# Fitting a nanobody to a ferric uptake regulator

A tyrosine on one of the target's helices is the landmark of this binding site, with a ring to pack against and a hydroxyl for hydrogen bonding. The target is a ferric uptake regulator, a Fur family transcriptional regulator from Lachnospiraceae, and the binder is a 113-residue nanobody. All structures and binding effects described here come from computation rather than measurement.

Target sequence: MQKKYRTKTSKALDEFVESRQGKCFSAARVSKYLKEQDIEVNLTTVYRNLDKLVDEGRLVRFKATNSDTYSYRENDEHTHCDEHFHMQCKKCGRVIHLEDDIMKKIATDLCAKYDFAINYKDSSISGICGECRAEHEKK

Starting nanobody: DVQLQASGGGSVQAGGSLRLSCVASQNLDDFFTVGWYRQVPGSQRERVALIEYRYTDYAGSVEGRFTISRDNAKNSIYLQMNNLKPEDSAVYYCRAIDDDSYWGQGTQVTVSS

Co-folded model of the target and the binder:
Amino acid sequence: MQKKYRTKTSKALDEFVESRQGKCFSAARVSKYLKEQDIEVNLTTVYRNLDKLVDEGRLVRFKATNSDTYSYRENDEHTHCDEHFHMQCKKCGRVIHLEDDIMKKIATDLCAKYDFAINYKDSSISGICGECRAEHEKK
Amino acid sequence: DVQLQASGGGSVQAGGSLRLSCVASQNLDDFFTVGWYRQVPGSQRERVALIEYRYTDYAGSVEGRFTISRDNAKNSIYLQMNNLKPEDSAVYYCRAIDDDSYWGQGTQVTVSS
């Protein structure tokens, strides 16, 4: 019977992912971290470990528009329901919540392209809702 | 010191094919990403096709017509370009990426209508 335990590489990778606090990273950043931990692995091993985490649903692999490399971030679907990026109408005050797939796309592109993590609780988009725009057009 | 040597450019009629080659001075597995870019005078170099690990990525304008591949035994990266169009005319550069970025010399591709 083979005992279950984490390898030194797997353990270090888990620590690295946690230290990112939801920020994006590349395989290059992982490789640099492992070298700093005196863990010598080839790039194939780095990618194999990242693929395992993606297959387990712990990471999301993505590529921003015009990016030369793939990026990863922690898959955080079980973080809070109230952590929504929303839109608020400047005229009527109505709050419109973005659909999950649109939220993921925006967050992914911002993270990959600008190394930017949205603070969902403090963030909103201001605009004018369709009903308010329709009232303007009836003039 | 990483050196990349690109070759295989030339002139061809629209609808034709060319195969670009790029020889690296070291093992391709030492790089995170290898691939091909192209540049038209007055523009920035644009991505054409990349390999990262076992994942390939193509610019939308070349998808289905171009195929990138690698041969680790020869430290070589290839770009098979089929159904060439005049807008594919450019200087093509190979690139390898580790902590730094390395570029080969350009090879001219000219597609006449």
């Amino acid at each position: 019977m083979q005992k279950k335990y984490r390898t030194k590489t797997s353990k270090a990778l888990d620590e690295f992912v946690e230290s990112r606090q939801g920020k994006c990273f590349s395989a290059a950043r992982v490789s640099k971290y492992l070298k700093e931990q005196d863990i010598e692995v080839n790039l194939t091993t780095v990618y194999r470990n990242l693929d395992k985490l993606v297959d387990e649903g712990r990471l999301v692999r993505f590529k921003a528009t015009n990016s030369d490399t793939y990026s990863y971030r922690e898959n955080d679907e079980h973080t809070h329901c109230d952590e929504h990026f929303h839109m608020q109408c400047k005229k009527c005050g109505r709050v419109i919540h973005l659909e999950d797939d649109i939220m993921k796309k925006i967050a992914t592109d911002l993270c990959a392209k600008y190394d930017f993590a949205i603070n969902y609780k403090d963030s909103s988009i201001s605009g004018i809702c369709g009903e308010c725009r329709a009232e303007h057009e009836k003039k | 010191d990483v050196q990349l040597q690109a070759s295989g450019g030339g002139s061809v009629q629209a609808g034709g094919s060319l195969r670009l080659s790029c020889v690296a001075s070291q093992n391709l597995d030492d790089f995170f990403t290898v691939g091909w870019y192209r540049q038209v005078p007055g523009s920035q170099r644009e991505r054409v096709a990349l390999i990262e690990y076992r994942y390939t990525d193509y610019a939308g304008s070349v998808e289905g017509r171009f195929t990138i591949s690698r041969d680790n035994a020869k430290n070589s990266i290839y770009l098979q370009m089929n159904n060439l169009k005049p807008e594919d005319s450019a200087v093509y550069y190979c690139r390898a990426i580790d902590d730094d970025s390395y570029w080969g010399q350009g090879t001219q591709v000219t597609v006449s209508s």

Residues are numbered sequentially along each chain, without an antibody numbering scheme.

At the start, the target's Tyr47 meets Phe32 from the nanobody's first binding loop, CDR1, and Glu52 and Tyr53 from CDR2. Further along CDR2, Arg54, Tyr55 and Asp57 engage a patch made of the target's Asp51, Arg61, Lys63 and Tyr70. The binder's Tyr37, Leu50 and Arg95 gather around Asp68 on a target loop. Each trial mutates the incumbent, the best design so far.

## CDR2 and the rim of CDR1

What happens with methionine in place of Tyr53, glutamine in place of Arg54 and leucine in place of Tyr55, all in the binder's CDR2? Predicted affinity falls sharply. In the incumbent, Tyr53 rests on the target's Tyr47, Arg54 forms a salt bridge with its Asp51, and Tyr55 hydrogen bonds to its Asp51 and Arg61. The variant cannot be placed reliably, so the loss of these contacts is only a plausible cause.

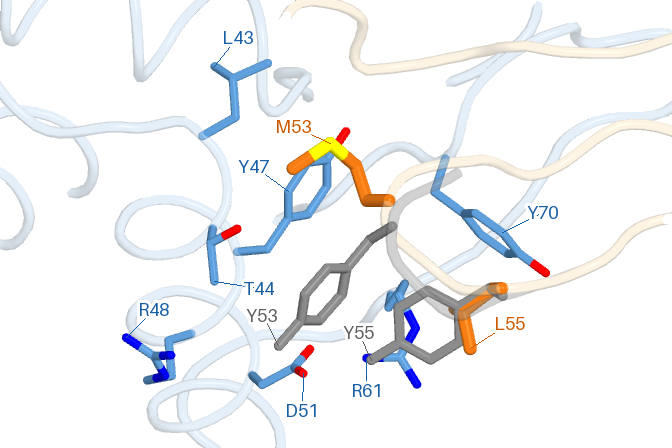
Methionine in place of Tyr53 and leucine in place of Tyr55, laid onto the incumbent's pose, with old side chains gray, new ones orange and target residues, including Tyr47, Asp51 and Arg61, blue. In every panel, a dashed line is a polar contact in that particular model; the text goes by what most predictions agree on, which may be fewer bonds.

How does the binder fare with isoleucine in place of Asp29, leucine in place of Glu52 and valine in place of Thr56? It takes a large predicted loss. Asp29 and Thr56 only graze the target, but Glu52 hydrogen bonds to the target's Tyr47 and the backbone of its Tyr70. A leucine side chain cannot make those bonds, though with several mutations and no dependable pose the blame is uncertain.

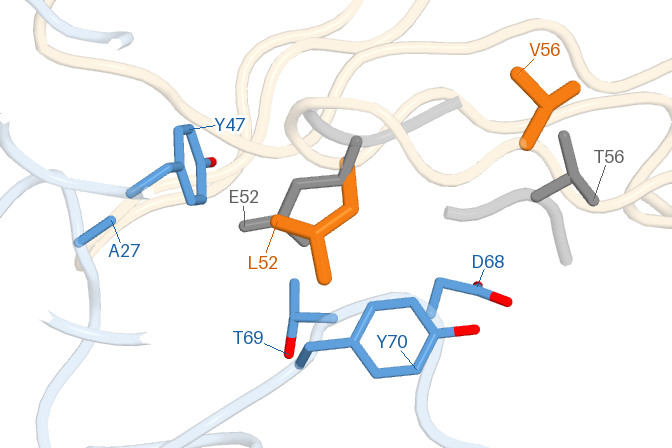
Leucine in place of Glu52 and valine in place of Thr56, near the target's Tyr47, Thr69 and Tyr70.

What about histidine in place of Thr33, in CDR1? Predicted affinity is lower. Either side chain just brushes the target's Asp68 and Thr69, and the binder's Glu52 even gains a hydrogen bond to that threonine. The contacts do not explain the loss.

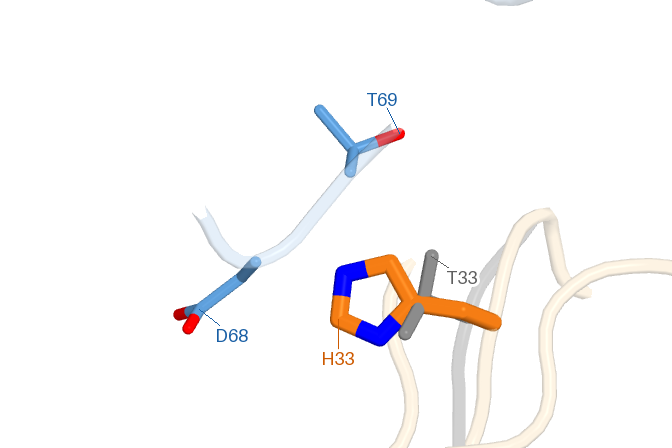
Histidine in place of Thr33, beside the target's Asp68 and Thr69.

What follows from giving the binder isoleucine in place of Phe32, threonine in place of Glu52 and leucine in place of Ile97? The result is a far poorer predicted binder. The Phe32 ring lies across the target's Ala27, Ala28, Ser31, Leu43 and Tyr47, while Ile97 hardly reaches its Asp68. The new pose is uncertain, but isoleucine may cover less of that surface, and threonine may be too short for glutamate's hydrogen bonds.

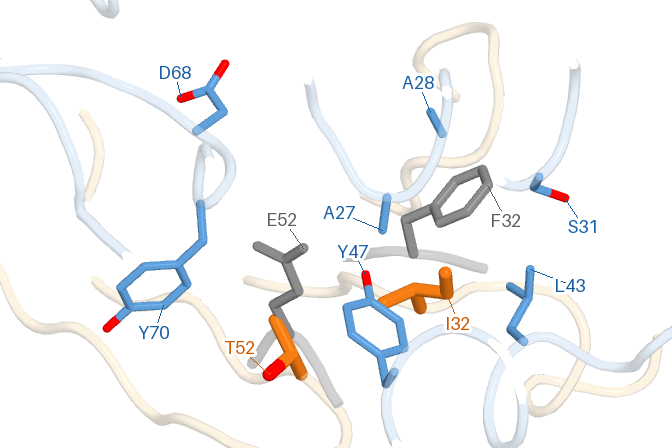
Isoleucine in place of Phe32 and threonine in place of Glu52, laid onto the incumbent's pose by the target's Ala28, Leu43, Tyr47 and Tyr70.

And tyrosine in place of the binder's Thr33? Predicted affinity decreases steeply. Threonine sits lightly against the target's Asp68 and Thr69, and no trustworthy pose emerges with tyrosine. Since histidine also loses ground, this position may have little room for a ring.

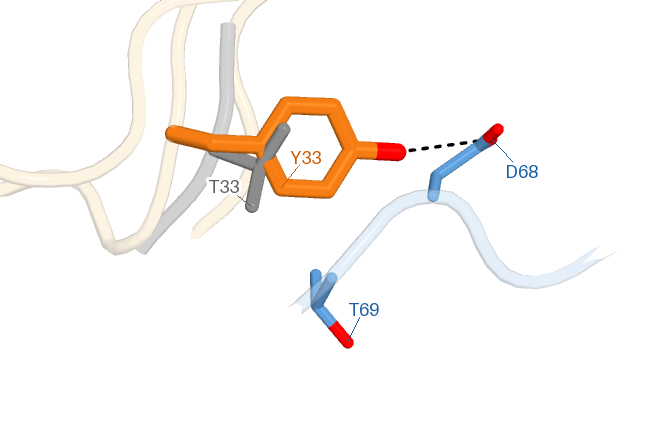
Tyrosine in place of Thr33, beside the target's Asp68 and Thr69.

## The patch around the target's Asp51 and Arg61

What does arginine in place of the binder's Tyr55 do? Predicted affinity is about the same. Like tyrosine, arginine lies against the target's Arg61 and Tyr70. It trades tyrosine's hydrogen bonds for a salt bridge to the target's Asp51, but also brings a positive charge near Arg61, so attraction and repulsion may cancel. The starting design remains the incumbent.

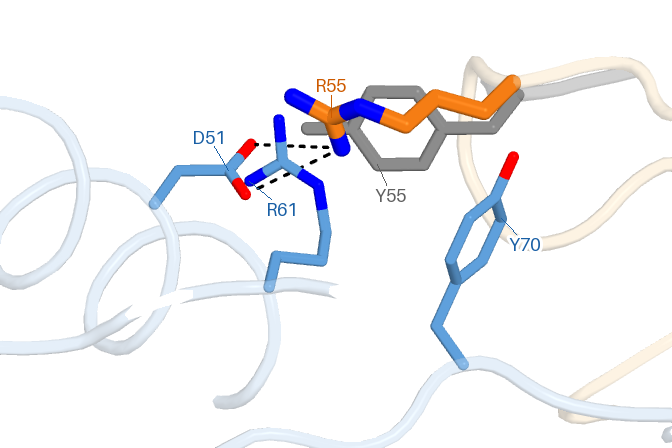
Arginine in place of Tyr55, among the target's Asp51, Arg61 and Tyr70.

How does the binder respond to isoleucine in place of Phe31, lysine in place of Tyr55 and glycine in place of Arg95? The predicted loss is large. Phe31 only skims the target's Leu43, and position 55 has already tolerated a positive charge. Suspicion therefore falls on removing Arg95's salt bridge to the target's Asp68, although that mutation is not isolated and the variant's pose is unresolved.

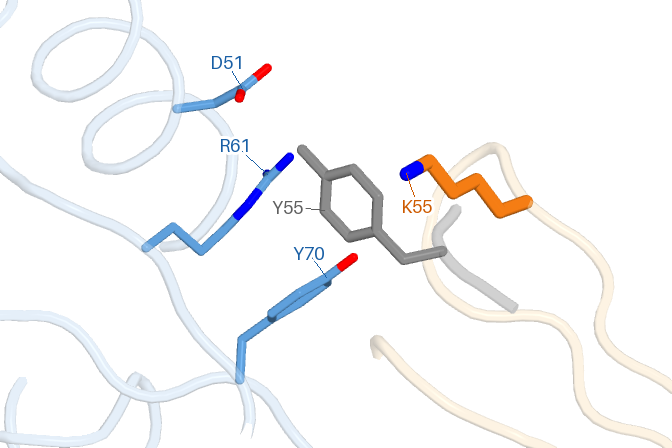
Lysine in place of Tyr55, with the target's Asp51, Arg61 and Tyr70.

## CDR3 and CDR1

Does asparagine in place of Asp98, in CDR3, make a difference? Predicted affinity is essentially unchanged. Neither residue keeps a steady contact with the target, which probably explains why the charge matters little. The mutation is not kept.

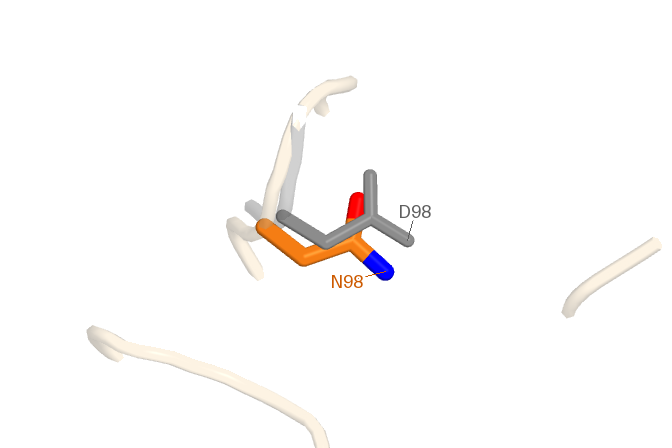
Asparagine in place of Asp98, with no target residue near enough to draw.

What about the same exchange in CDR1, asparagine in place of Asp29? There is no clear predicted gain or loss. Aspartate grazes the target's Leu43, and asparagine adds only a glancing touch on its Thr44. The incumbent stays.

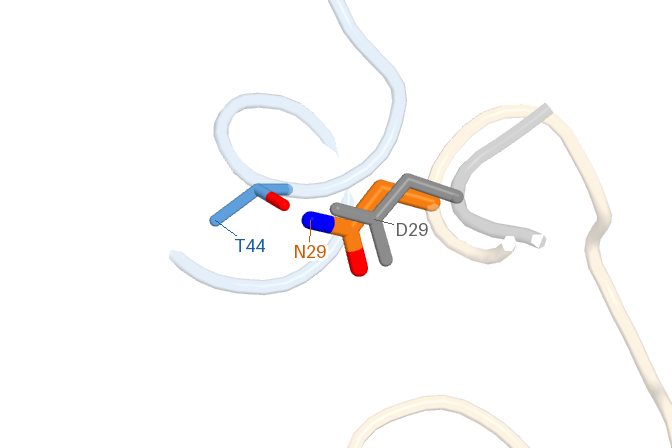
Asparagine in place of Asp29, near the target's Thr44.

What if the binder combines asparagine in place of Asp29 with tyrosine in place of Phe32 and serine in place of Ile97? Predicted affinity rises, and this variant becomes the incumbent. Tyr32 keeps a ring against the target's Ala28, Leu43 and Tyr47, though no longer its Ala27 and Ser31, and Ser97 has no lasting target contact.

Meanwhile the binder's framework residue Arg47 gains a salt bridge to the target's Asp68 and a hydrogen bond to the backbone of its Ser67, despite approaching its positively charged Lys63. That new hold on the loop may explain the gain. Asn29 is neutral alone, but the shares of Tyr32 and Ser97 cannot be separated.

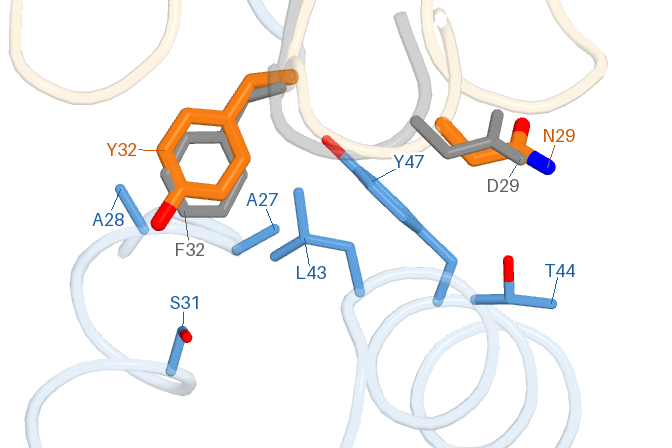
Tyrosine in place of Phe32 and asparagine in place of Asp29, by the target's Ala28, Leu43, Thr44 and Tyr47.

## CDR2 between the target's helix and loop

How does the incumbent take leucine in place of Asp30, tyrosine in place of Leu50 and glycine in place of Tyr53? Predicted affinity is far lower. Asp30 is peripheral, but Leu50 sits against the target's Asp68 and Tyr53 against its Tyr47. Tyrosine could crowd the first contact, while glycine leaves no side chain for the second. Without a reliable pose, both ideas remain guesses.

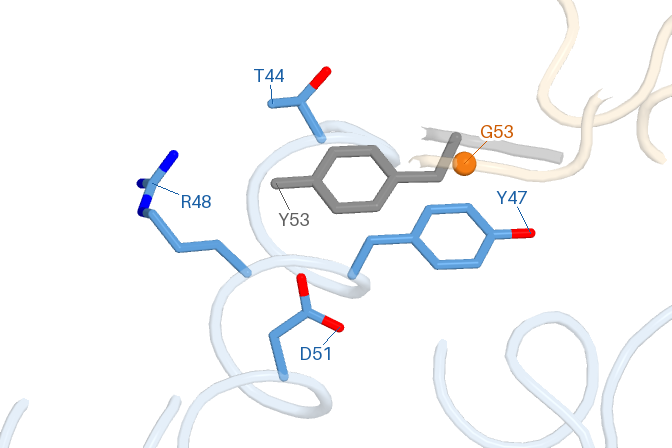
Glycine in place of Tyr53, laid onto the incumbent's pose near the target's Thr44, Tyr47, Arg48 and Asp51.

What comes of phenylalanine in place of the binder's Tyr55? It brings a predicted gain and is carried forward. The ring still rests on the target's Arg61 and Tyr70, but the hydroxyl's bonds to its Asp51 and Arg61 are gone. The binder's Tyr53 now hydrogen bonds to Asp51 instead, which may make the hydroxyl dispensable. The gain comes even though the binder's Glu52 and Asp57 lose some packing and its Arg54 sits close to the like charge of the target's Arg61.

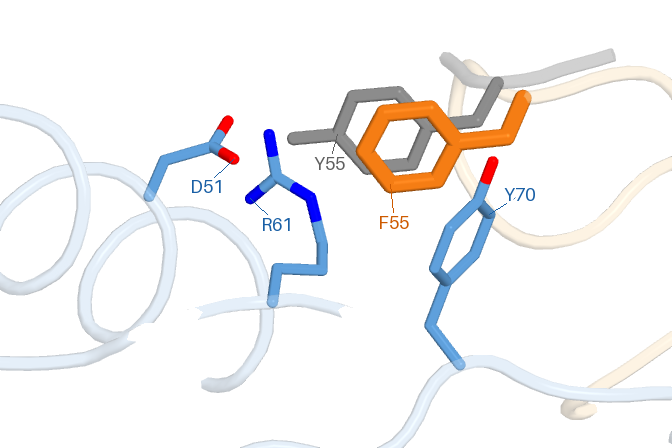
Phenylalanine in place of Tyr55, among the target's Asp51, Arg61 and Tyr70.

What if two binder reversions, phenylalanine in place of Tyr32 and tyrosine in place of Phe55, come with tyrosine in place of Asp57? Predicted affinity falls a long way. The restored residues recover their original contacts, while the binder's Tyr53 lets go of the target's Asp51. Tyr57 touches the target's Lys63 but cannot replace aspartate's salt bridge to it. Both the reversions and the lost charge pair may contribute.

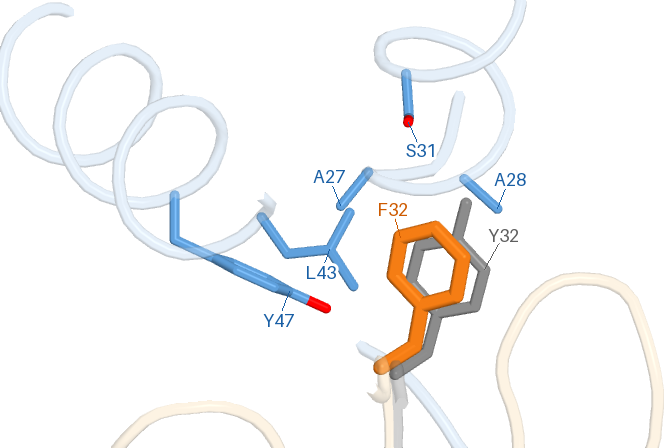
Phenylalanine in place of Tyr32, by the target's Ala27, Ala28, Ser31, Leu43 and Tyr47.

How does phenylalanine in place of the binder's Leu50 fare? It makes a much poorer predicted binder. Leucine lies against the target's Asp68, and the larger ring also reaches its Lys63 and Tyr70. However, the binder's Arg47 loses its bonds to the target's Ser67 and Asp68. The added packing seems to displace more valuable polar contacts.

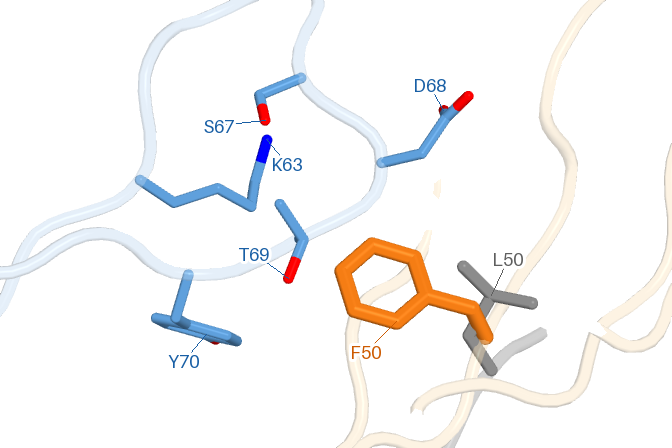
Phenylalanine in place of Leu50, beside the target's Lys63, Ser67, Asp68 and Tyr70.

What is the effect of leucine in place of Arg54, serine in place of Asp99 and valine in place of Ser101 in the binder? Predicted affinity decreases greatly. The two CDR3 positions have no stable target contact before or after. Arg54 pairs with the target's Asp51, whereas leucine finds no steady partner, making the missing salt bridge the likeliest cause.

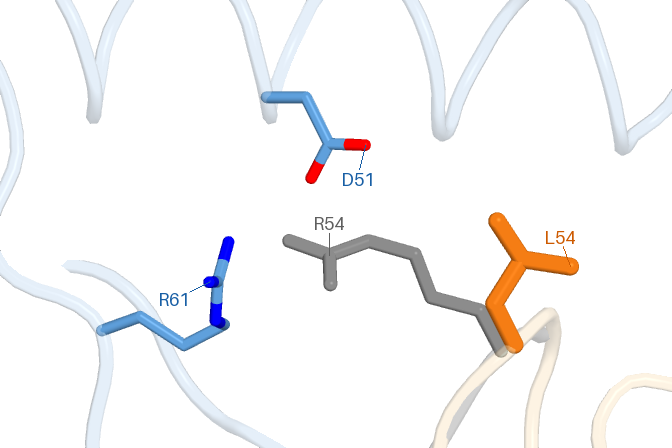
Leucine in place of Arg54, with the target's Asp51 and Arg61.

What happens when the binder has serine in place of Phe31, glycine in place of Glu52 and tryptophan in place of Tyr53? A large predicted loss follows. Glycine removes the side chain that bonds to the target's Tyr47 and Tyr70 backbone, and tryptophan lacks the hydroxyl Tyr53 can offer its Asp51. Either could matter more than Phe31's faint contact, but the variant has no credible pose to check.

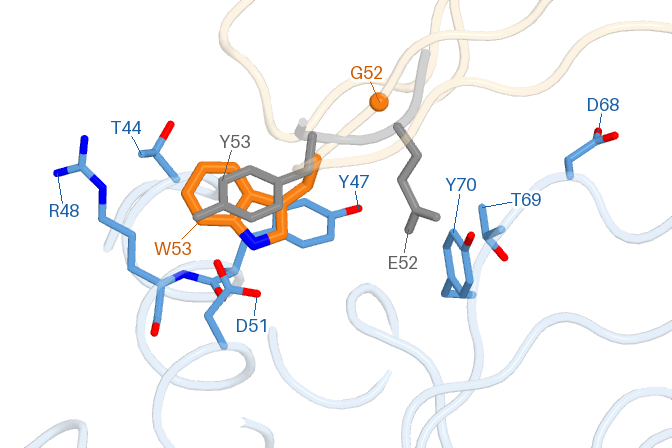
Tryptophan in place of Tyr53 and glycine in place of Glu52, laid onto the incumbent's pose by the target's Tyr47, Asp51, Thr69 and Tyr70.

## The whole interface

The best design carries asparagine in place of Asp29, tyrosine in place of Phe32, phenylalanine in place of Tyr55 and serine in place of Ile97. Its predicted affinity is far higher than the starting nanobody's, and its interface is modelled with moderate confidence.

Final sequence: DVQLQASGGGSVQAGGSLRLSCVASQNLNDFYTVGWYRQVPGSQRERVALIEYRFTDYAGSVEGRFTISRDNAKNSIYLQMNNLKPEDSAVYYCRASDDDSYWGQGTQVTVSS

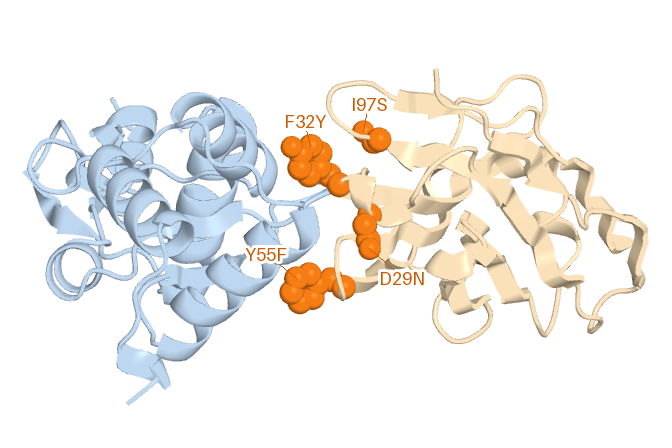
The final complex, with the target pale blue, the binder pale orange and the side chains that differ from the start as orange spheres.

The predictions favor aromatic rings at three binder positions: Tyr32 on the target's Ala28 and Leu43, Tyr53 on its Tyr47 and Asp51, and Phe55 on its Arg61 and Tyr70. At position 55, a bare ring is preferred to tyrosine.

They also favor polar partners around those rings. The binder's Glu52 bonds to the target's Tyr47 and Tyr70 backbone, Arg54 pairs with the target's Asp51, Asp57 with its Lys63, and Arg47 and Arg95 with its Asp68. Support for each is indirect, since none is mutated alone.

The predictions argue against rings at binder positions 33 and 50, where threonine and leucine fare better, and against combinations that strip away those charged side chains. For this target, they favor keeping the hydrogen bonds and salt bridges over adding bulk.